How does a protein grip a surface made mostly of loops, where acidic side chains, greasy patches and exposed backbone lie side by side? Polar groups must trade water for partners at least as good, while nonpolar groups need a close fit. That is the problem posed by this site on an archaeal [5-(aminomethyl)furan-3-yl]methyl phosphate kinase.

The target sequence: MFVVKFGGSLIDCARDVVSDLADYADRSKQCILLVPGGGIFADMVRNVDARMHLSSDASHWMALLAMEQYGLLLCDGTGASSVRGKPDGNGVFVLLPYHLFCMEDRMEQHSWDVTGDTIAAWIANKYKYNFIKATDVQGIYIKEDVVEEICASKLSGLDTCVDRALPGFLLTNGLTCRVVCGLRAEPIITAIEQDRGGTLIKNC

The starting nanobody: QVQLVESGGALVQPGGSLRLSCAASGFSYRPGLMRWYRQAPGKEREWVAGMYTSPGQTSYEDSVKGRFTISRDDARNTVYLQMNSLKPEDTAVYYCNVVGEGEYWGQGTQVTVSS

Folding the sequences together gives this model.
């Protein structure tokens, strides 16, 4: 069982990649839960915030709705189905997170910074699923090269393709995350089948 | 066909400034990581600066930190390197590099800093 944070920057290839993942999940009898990023929809929320000076609370909920807009795009014609909680059965499912956070209003005691990455990590921890991040690069680059593995503690304070809040969340919750390229389905499938590719962020 | 075309290299005096440009075309998808490298005569090519498209985070080699700035213009599909307080040691061919599904290189542009 896998959570895949599906980066918003993947929008131009998104439906093709999700279609391929849906075919794979059917053949392999896998359950894949996509947590959508915000993409251009979240950019619009930031633009509105800059113009109208949204409260932090309004900005937070609007960002979750932006993720749902991207999530519906991921479902459109791809064979993926939207869900509002833990999926049931095999296939590709896309989490629409707004109502889940409304019900989990109490989790906004905010022991952790809420970002696209930490939402996906939180869902993976909650459901006891393996955690993969699909992004627009081959993995985490340290200077020149993709690293195969990196401790979350070392990743803290570095500017990379993961949100700044993610390493701390992984450490606190005893989680790992595999970061792979999501421009094609194959790196995601390899991560699922072989636990290989990209960069493994270790809980150390 | 993917193409990266660097421009803006020139001869400048120490303390001067230059802005390098890298125009990207032929990509199916916007590259996820944009980088600048340089190679001085007789030396290995070295990384200078990098920028992730999302979330726009940047990093720099220690010897250029505070003097060089990487930036981008999404509307023009162009990456920039603003180089200030140039030193003779900055003399090199500067290469644009982009990363996504694959890795691509430009042809390079010559920067010469000479007193």
């Amino acid at each position: 069982m896998f959570v895949v944070k599906f980066g918003g920057s993947l929008i131009d290839c998104a439906r093709d990649v999700v279609s391929d993942l849906a075919d794979y999940a059917d053949r392999s009898k896998q359950c894949i839960l996509l947590v959508p990023g915000g993409g251009i929809f979240a950019d619009m929320v930031r633009n509105v915030d800059a113009r109208m000076h949204l409260s932090s609370d309004a900005s937070h909920w609007m960002a979750l709705l932006a993720m749902e807009q991207y999530g519906l795009l991921l479902c459109d014609g791809t064979g993926a189905s939207s869900v509002r909680g833990k999926p049931d059965g095999n296939g590709v499912f896309v989490l629409l997170p707004y109502h889940l956070f409304c019900m989990e209003d109490r989790m906004e005691q905010h022991s952790w910074d809420v970002t696209g990455d930490t939402i996906a990590a939180w869902i993976a921890n909650k459901y006891k699923y393996n955690f993969i991040k699909a992004t627009d690069v081959q993995g985490i680059y340290i200077k020149e090269d993709v690293v195969e593995e990196i401790c979350a503690s070392k990743l803290s304070g570095l500017d990379t393709c993961v949100d700044r809040a993610l390493p701390g969340f992984l450490l606190t919750n005893g989680l790992t995350c595999r970061v792979v390229c999501g421009l094609r389905a194959e790196p995601i499938i390899t991560a699922i089948e072989q636990d290989r590719g990209g960069t493994l962020i270790k809980n150390c | 066909q993917v193409q990266l075309v660097e421009s803006g290299g020139a001869l400048v005096q120490p303390g001067g400034s230059l802005r390098l440009s890298c125009a990207a075309s032929g990509f199916s998808y916007r590259p996820g990581l944009m980088r600048w490298y340089r190679q001085a005569p007789g030396k290995e090519r070295e990384w200078v600066a990098g920028m992730y498209t999302s979330p726009g985070q940047t990093s720099y080699e220690d010897s250029v930190k505070g003097r060089f700035t990487i930036s981008r213009d999404d509307a023009r599909n162009t990456v920039y390197l603003q180089m200030n307080s140039l030193k003779p040691e900055d003399t090199a061919v500067y290469y644009c590099n982009v990363v996504g599904e694959g890795e691509y290189w430009g042809q390079g542009t010559q920067v010469t800093v000479s007193s």

Numbering runs sequentially along each chain, with no antibody scheme. Mutations are always in the nanobody, and each variant is compared with the reference, the best design so far. Every structure, gain, loss and tie here is computed, not measured.

## Aspartate in CDR3

G100 lies lightly against target D136, Q138, C181 and L183. What does G100D do there?

It is predicted to destabilize the complex severely, and no reliable binding geometry emerges. A carboxylate probably suffers in this confined spot, close to the target's own acidic D136.

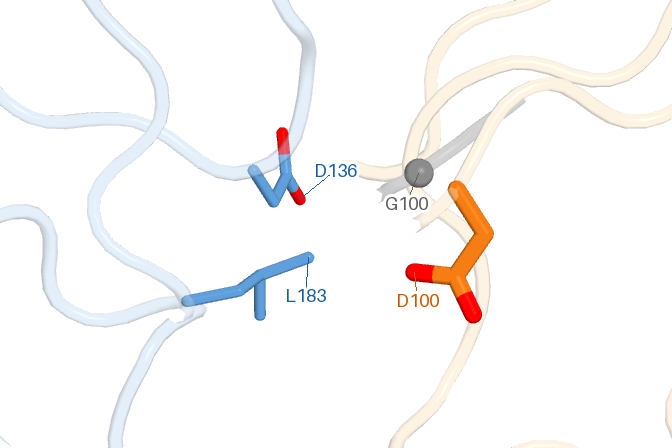
G100D is overlaid on the reference near target D136 and L183, with the old side chain gray, the new one orange and target residues blue. The close-ups each come from a single predicted structure, whose polar contacts are dashed; the text follows the consensus of the predictions, so the two can differ.

## Phenylalanine and asparagine in CDR2

Y52 rests against target V137, T160 and C161 and hydrogen-bonds to the backbone of Y141, while S54 grazes S9 and C161. How does Y52F/S54N fare?

Computed binding goes down. F52 still contacts the target, and N54 meets S9, but the hydrogen bond to Y141 is gone. The missing hydroxyl is a plausible cause, though either mutation could contribute.

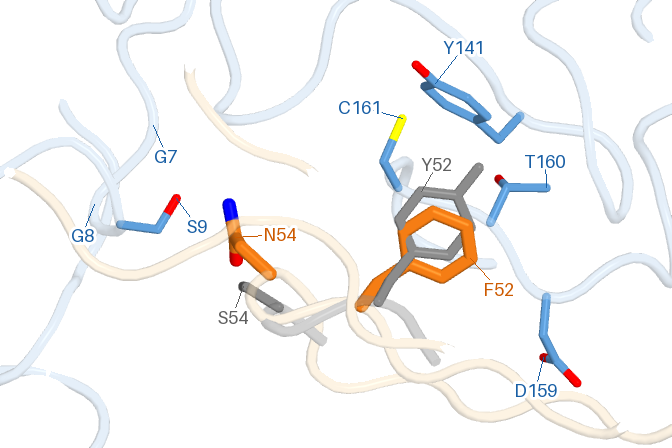
Y52F/S54N is shown near target S9, Y141 and D159 to C161.

## Glycine at 35

R35, in CDR1, hydrogen-bonds to the backbone of target E144. What follows from R35G?

Predicted affinity decreases sharply, and the nanobody's placement becomes uncertain. Glycine cannot replace a long hydrogen-bond donor, and it may also loosen the nanobody's own fold.

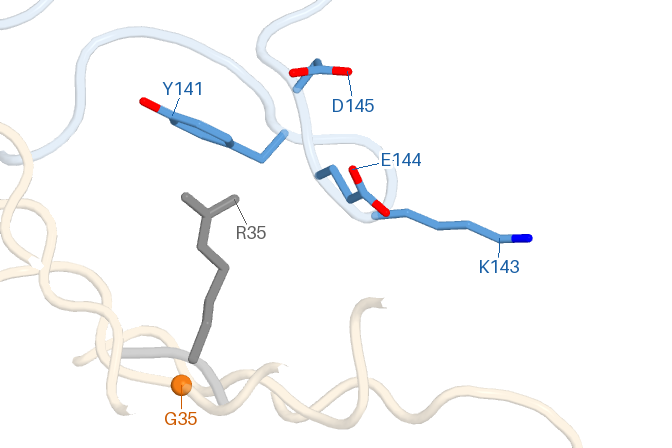
R35G is overlaid on the reference near target Y141, K143, E144 and D145.

## Asparagine at 55

P55, in CDR2, leans on target C161. What happens with P55N?

This mutation is predicted to strengthen binding and enters the reference. N55 hydrogen-bonds to the backbone of target T160 and C161, and the nanobody's Q57 now bonds to that of V162, although Y52 loses touch with V137. Proline has no hydrogen to donate, so a polar residue probably suits this exposed backbone better.

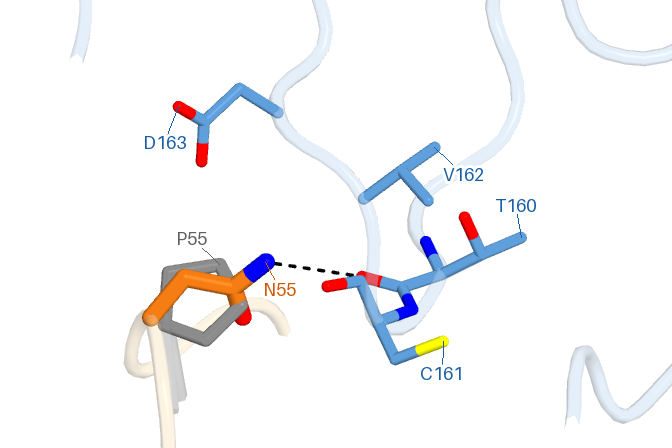
P55N is shown beside target T160 to D163.

## Glycine at 57, tryptophan at 101

Q57 touches target D159 and bonds to the backbone of T160 and V162. In CDR3, E101 touches target L183 and forms a salt bridge with R184. How does Q57G/E101W compare?

Predicted affinity increases, and both mutations carry forward. G57 gives up the hydrogen bonds, but W101 spreads across target C181, L183, R184 and P187, its backbone bonding to Q138. Burying that largely nonpolar patch may outweigh the lost polar contacts, though the two mutations are not tested separately.

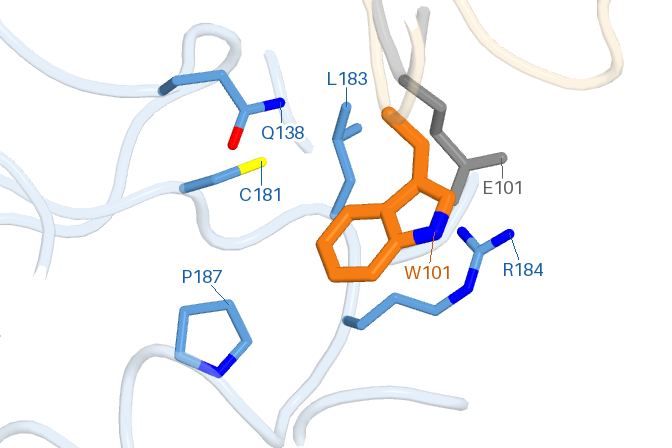
E101W is shown with target Q138, C181, L183, R184 and P187.

## Serine at 100

G100 now hydrogen-bonds through its backbone to target Q138. What difference does G100S make?

Computed binding is essentially unchanged, so the reference stays. S100 keeps the same bond. Unlike aspartate, serine is small and uncharged, which may be why it fits.

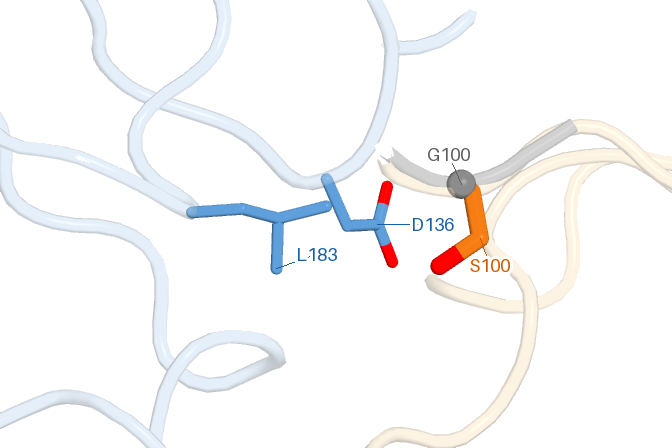
G100S is shown near target D136 and L183.

## Mutations across two loops

G57 skims target D159, G100 and W101 bond to Q138, W101 covers the patch around L183, and G102 has no steady partner. Where does G57R/G100S/W101A/G102Y lead?

The variant is predicted to weaken binding. A101 keeps the backbone bond but uncovers the patch, and Y102 only brushes target Q138. R57 bonds to the backbone of target T160 and V162, yet brings its positive charge near R164. Lost burial and repulsion are both plausible causes, whereas G100S alone is neutral.

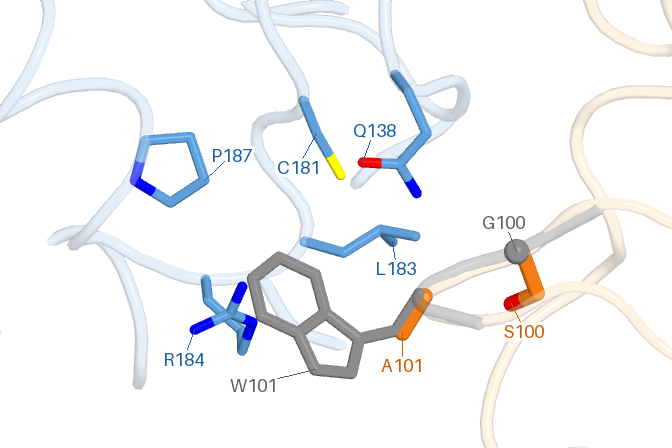
W101A and G100S are shown near target Q138, C181, L183, R184 and P187.

## Polar residues at 58 and 99

T58, in CDR2, grazes target D159, and V99, in CDR3, sits loosely by D136, Q138 and Y141. What comes of T58N/V99T?

Computed binding goes down steeply. The new residues make similarly faint contacts, and the nanobody's T53 even gains a hydrogen bond to target D136. The contacts do not explain so large a drop.

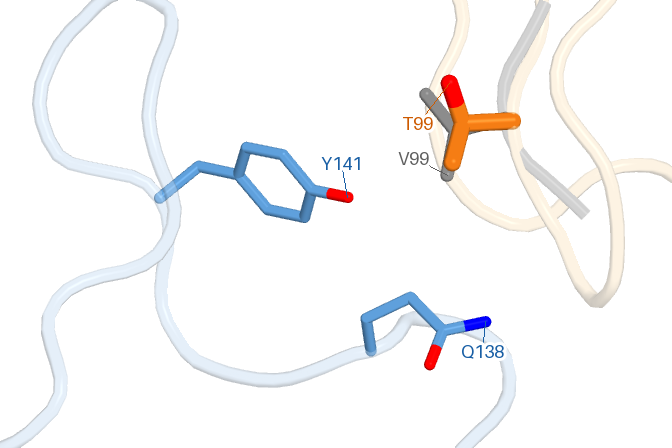
V99T is shown near target Q138 and Y141.

## Glutamine and valine in CDR2

Y52 still lies against target V137, T160 and C161 and bonds to Y141, while S54 skims S9 and D136. What about Y52Q/S54V?

The pair is predicted to destabilize the complex greatly, leaving no trustworthy structure. Glutamine can donate a hydrogen bond but probably cannot replace the ring's reach and surface. V54 may share the blame.

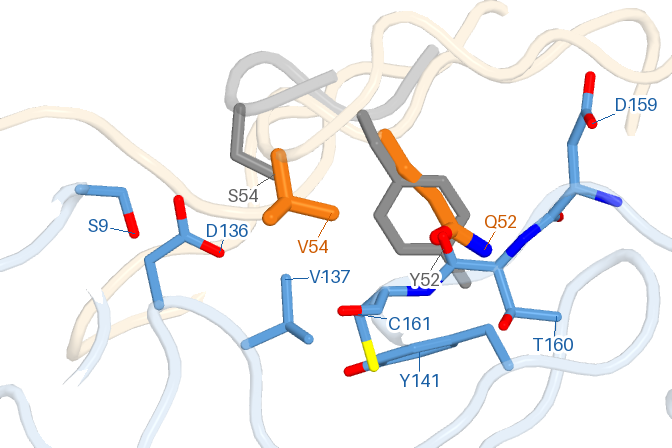
Y52Q/S54V is overlaid on the reference near target S9, V137, Y141, T160 and C161.

## Tryptophan and proline in CDR2

S54 has only slight contact with target S9 and D136, as does G57 with D159. How does the complex respond to S54W/G57P?

Predicted affinity decreases by a wide margin. W54 settles against target S9 and P57 against D159, so the contacts alone give no explanation. A bulky ring and a rigid proline may strain the loop.

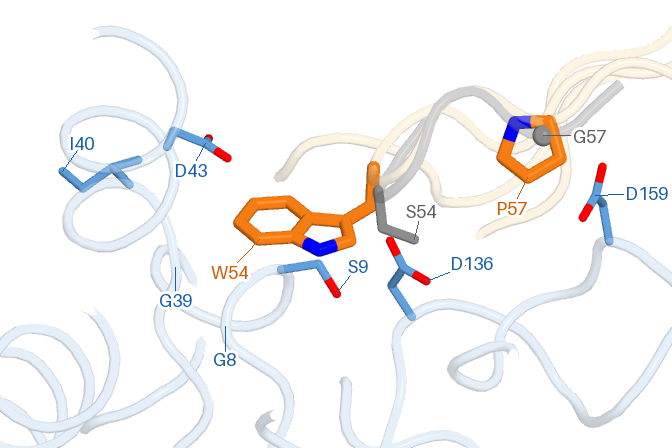
S54W/G57P is shown near target G8, S9, D136 and D159.

## Tryptophan at 29

Y29, in CDR1, rests on target L183. What does the larger ring of Y29W bring?

Computed binding goes down. W29 touches the same leucine and finds no new partner. Its shape may fit less well, but the contacts leave the cause open.

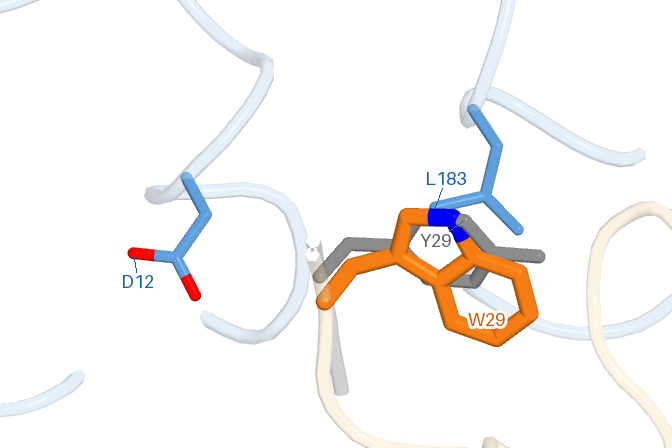
Y29W is shown near target D12 and L183.

## Phenylalanine at 35, serine at 52

R35 and Y52 bond to the target backbone at E144 and Y141, respectively. What is the effect of R35F/Y52S?

It is predicted to weaken binding drastically, and the docking becomes unreliable. Phenylalanine has no side-chain donor, and serine is probably too short to stand in for tyrosine. Their shares cannot be separated.

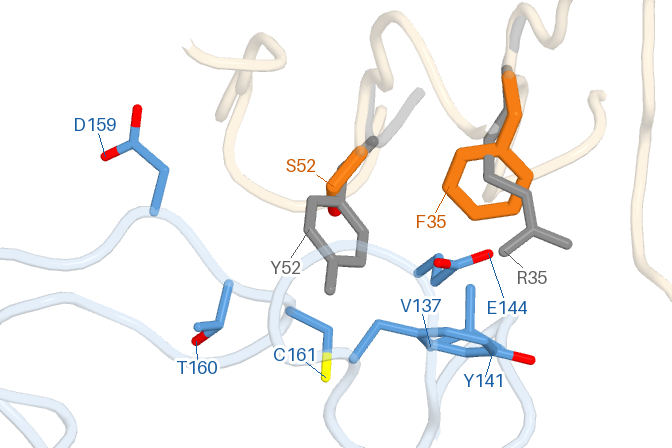
R35F/Y52S is overlaid on the reference near target V137, Y141, E144, T160 and C161.

## Substitutions in CDR2 and CDR3

T53 grazes target D136, N55 bonds to the backbone of T160, G100 bonds to Q138, and G102 has no regular contact. How does T53I/N55T/G100S/G102D turn out?

The combination is predicted to stabilize the complex and becomes the reference. T55 keeps the bond to target T160 and also nestles against C161 and V162, while the nanobody's Y29 gains a hydrogen bond to R184. S100 retains its bond, and neither I53 nor D102 has a steady partner. Threonine's pairing of hydroxyl and methyl may suit this loop, but no single mutation can take the credit.

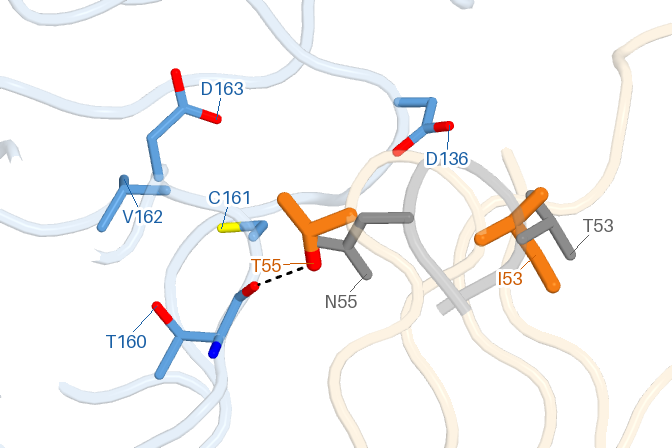
N55T and T53I are shown near target D136 and T160 to D163.

## Substitutions in all three loops

G32, in CDR1, skims target D136 and V137. Y52 lies between the target's Y141 and T160 loops, S54 grazes S9, T135, D136 and C161, and S100 bonds to Q138. What does G32T/Y52L/S54N/S100V yield?

Predicted affinity decreases markedly, with no dependable binding mode. Leucine lacks tyrosine's hydroxyl, and the other mutations enlarge small residues near the target, so crowding may compound a lost bond.

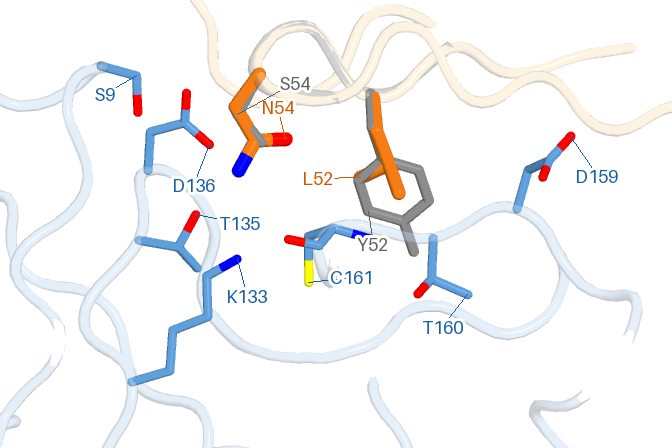
Y52L and S54N are overlaid on the reference near target S9, T135, D136, T160 and C161.

## Changes at 29, 35, 54 and 101

Y29 touches target C13 and L183 and bonds to R184. R35 bonds to E144, S54 sits near D136, and W101 covers the L183 patch. What results from Y29F/R35D/S54K/W101Q?

Computed binding goes down dramatically, and no clear arrangement is found. The variant removes hydrogen-bond donors and the broad indole, and it would put an acid near target E144. Any of these could matter.

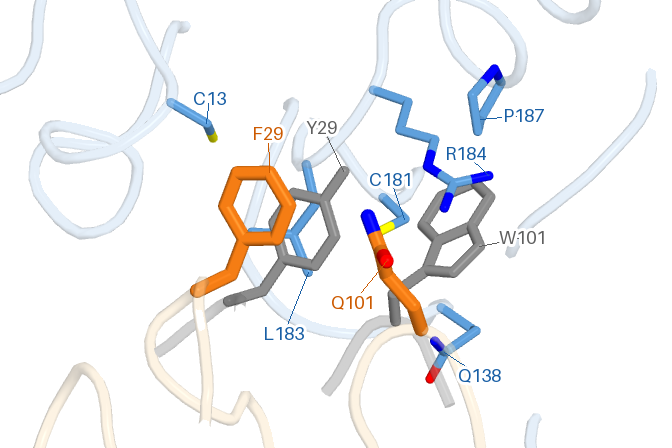
W101Q and Y29F are overlaid on the reference near target C13, Q138, L183, R184 and P187.

## What the target asks for

The best design carries T53I/P55T/Q57G/G100S/E101W/G102D. Its modelled interface is well defined, and its predicted affinity is far above that of the start.

Its sequence: QVQLVESGGALVQPGGSLRLSCAASGFSYRPGLMRWYRQAPGKEREWVAGMYISTGGTSYEDSVKGRFTISRDDARNTVYLQMNSLKPEDTAVYYCNVVSWDEYWGQGTQVTVSS

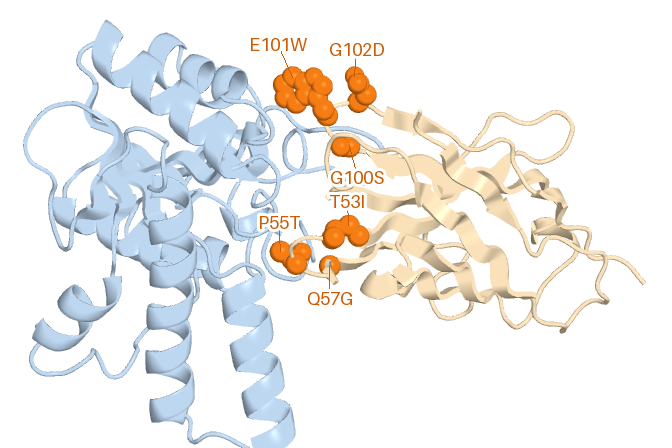
The final complex is shown with the target pale blue, the nanobody pale orange and mutated side chains as orange spheres.

The predictions favor hydrogen bonds to the target's exposed backbone: R35 to E144, Y52 to Y141, and a compact polar residue at 55, threonine or asparagine, to T160. They also favor aromatic cover of the patch around target L183, with tryptophan at 101 and tyrosine at 29. In support, the nanobody's L33 and V99 meet target Y141, framework Y37 and W47 meet the E144 region, and R30 pairs with D12.

Position 100 appears to want glycine or serine, with its backbone bonded to target Q138. The predictions disfavor an acid there, or removing the arginine at 35. Every variant that replaces Y52 or enlarges S54 also fares worse, though always alongside other mutations.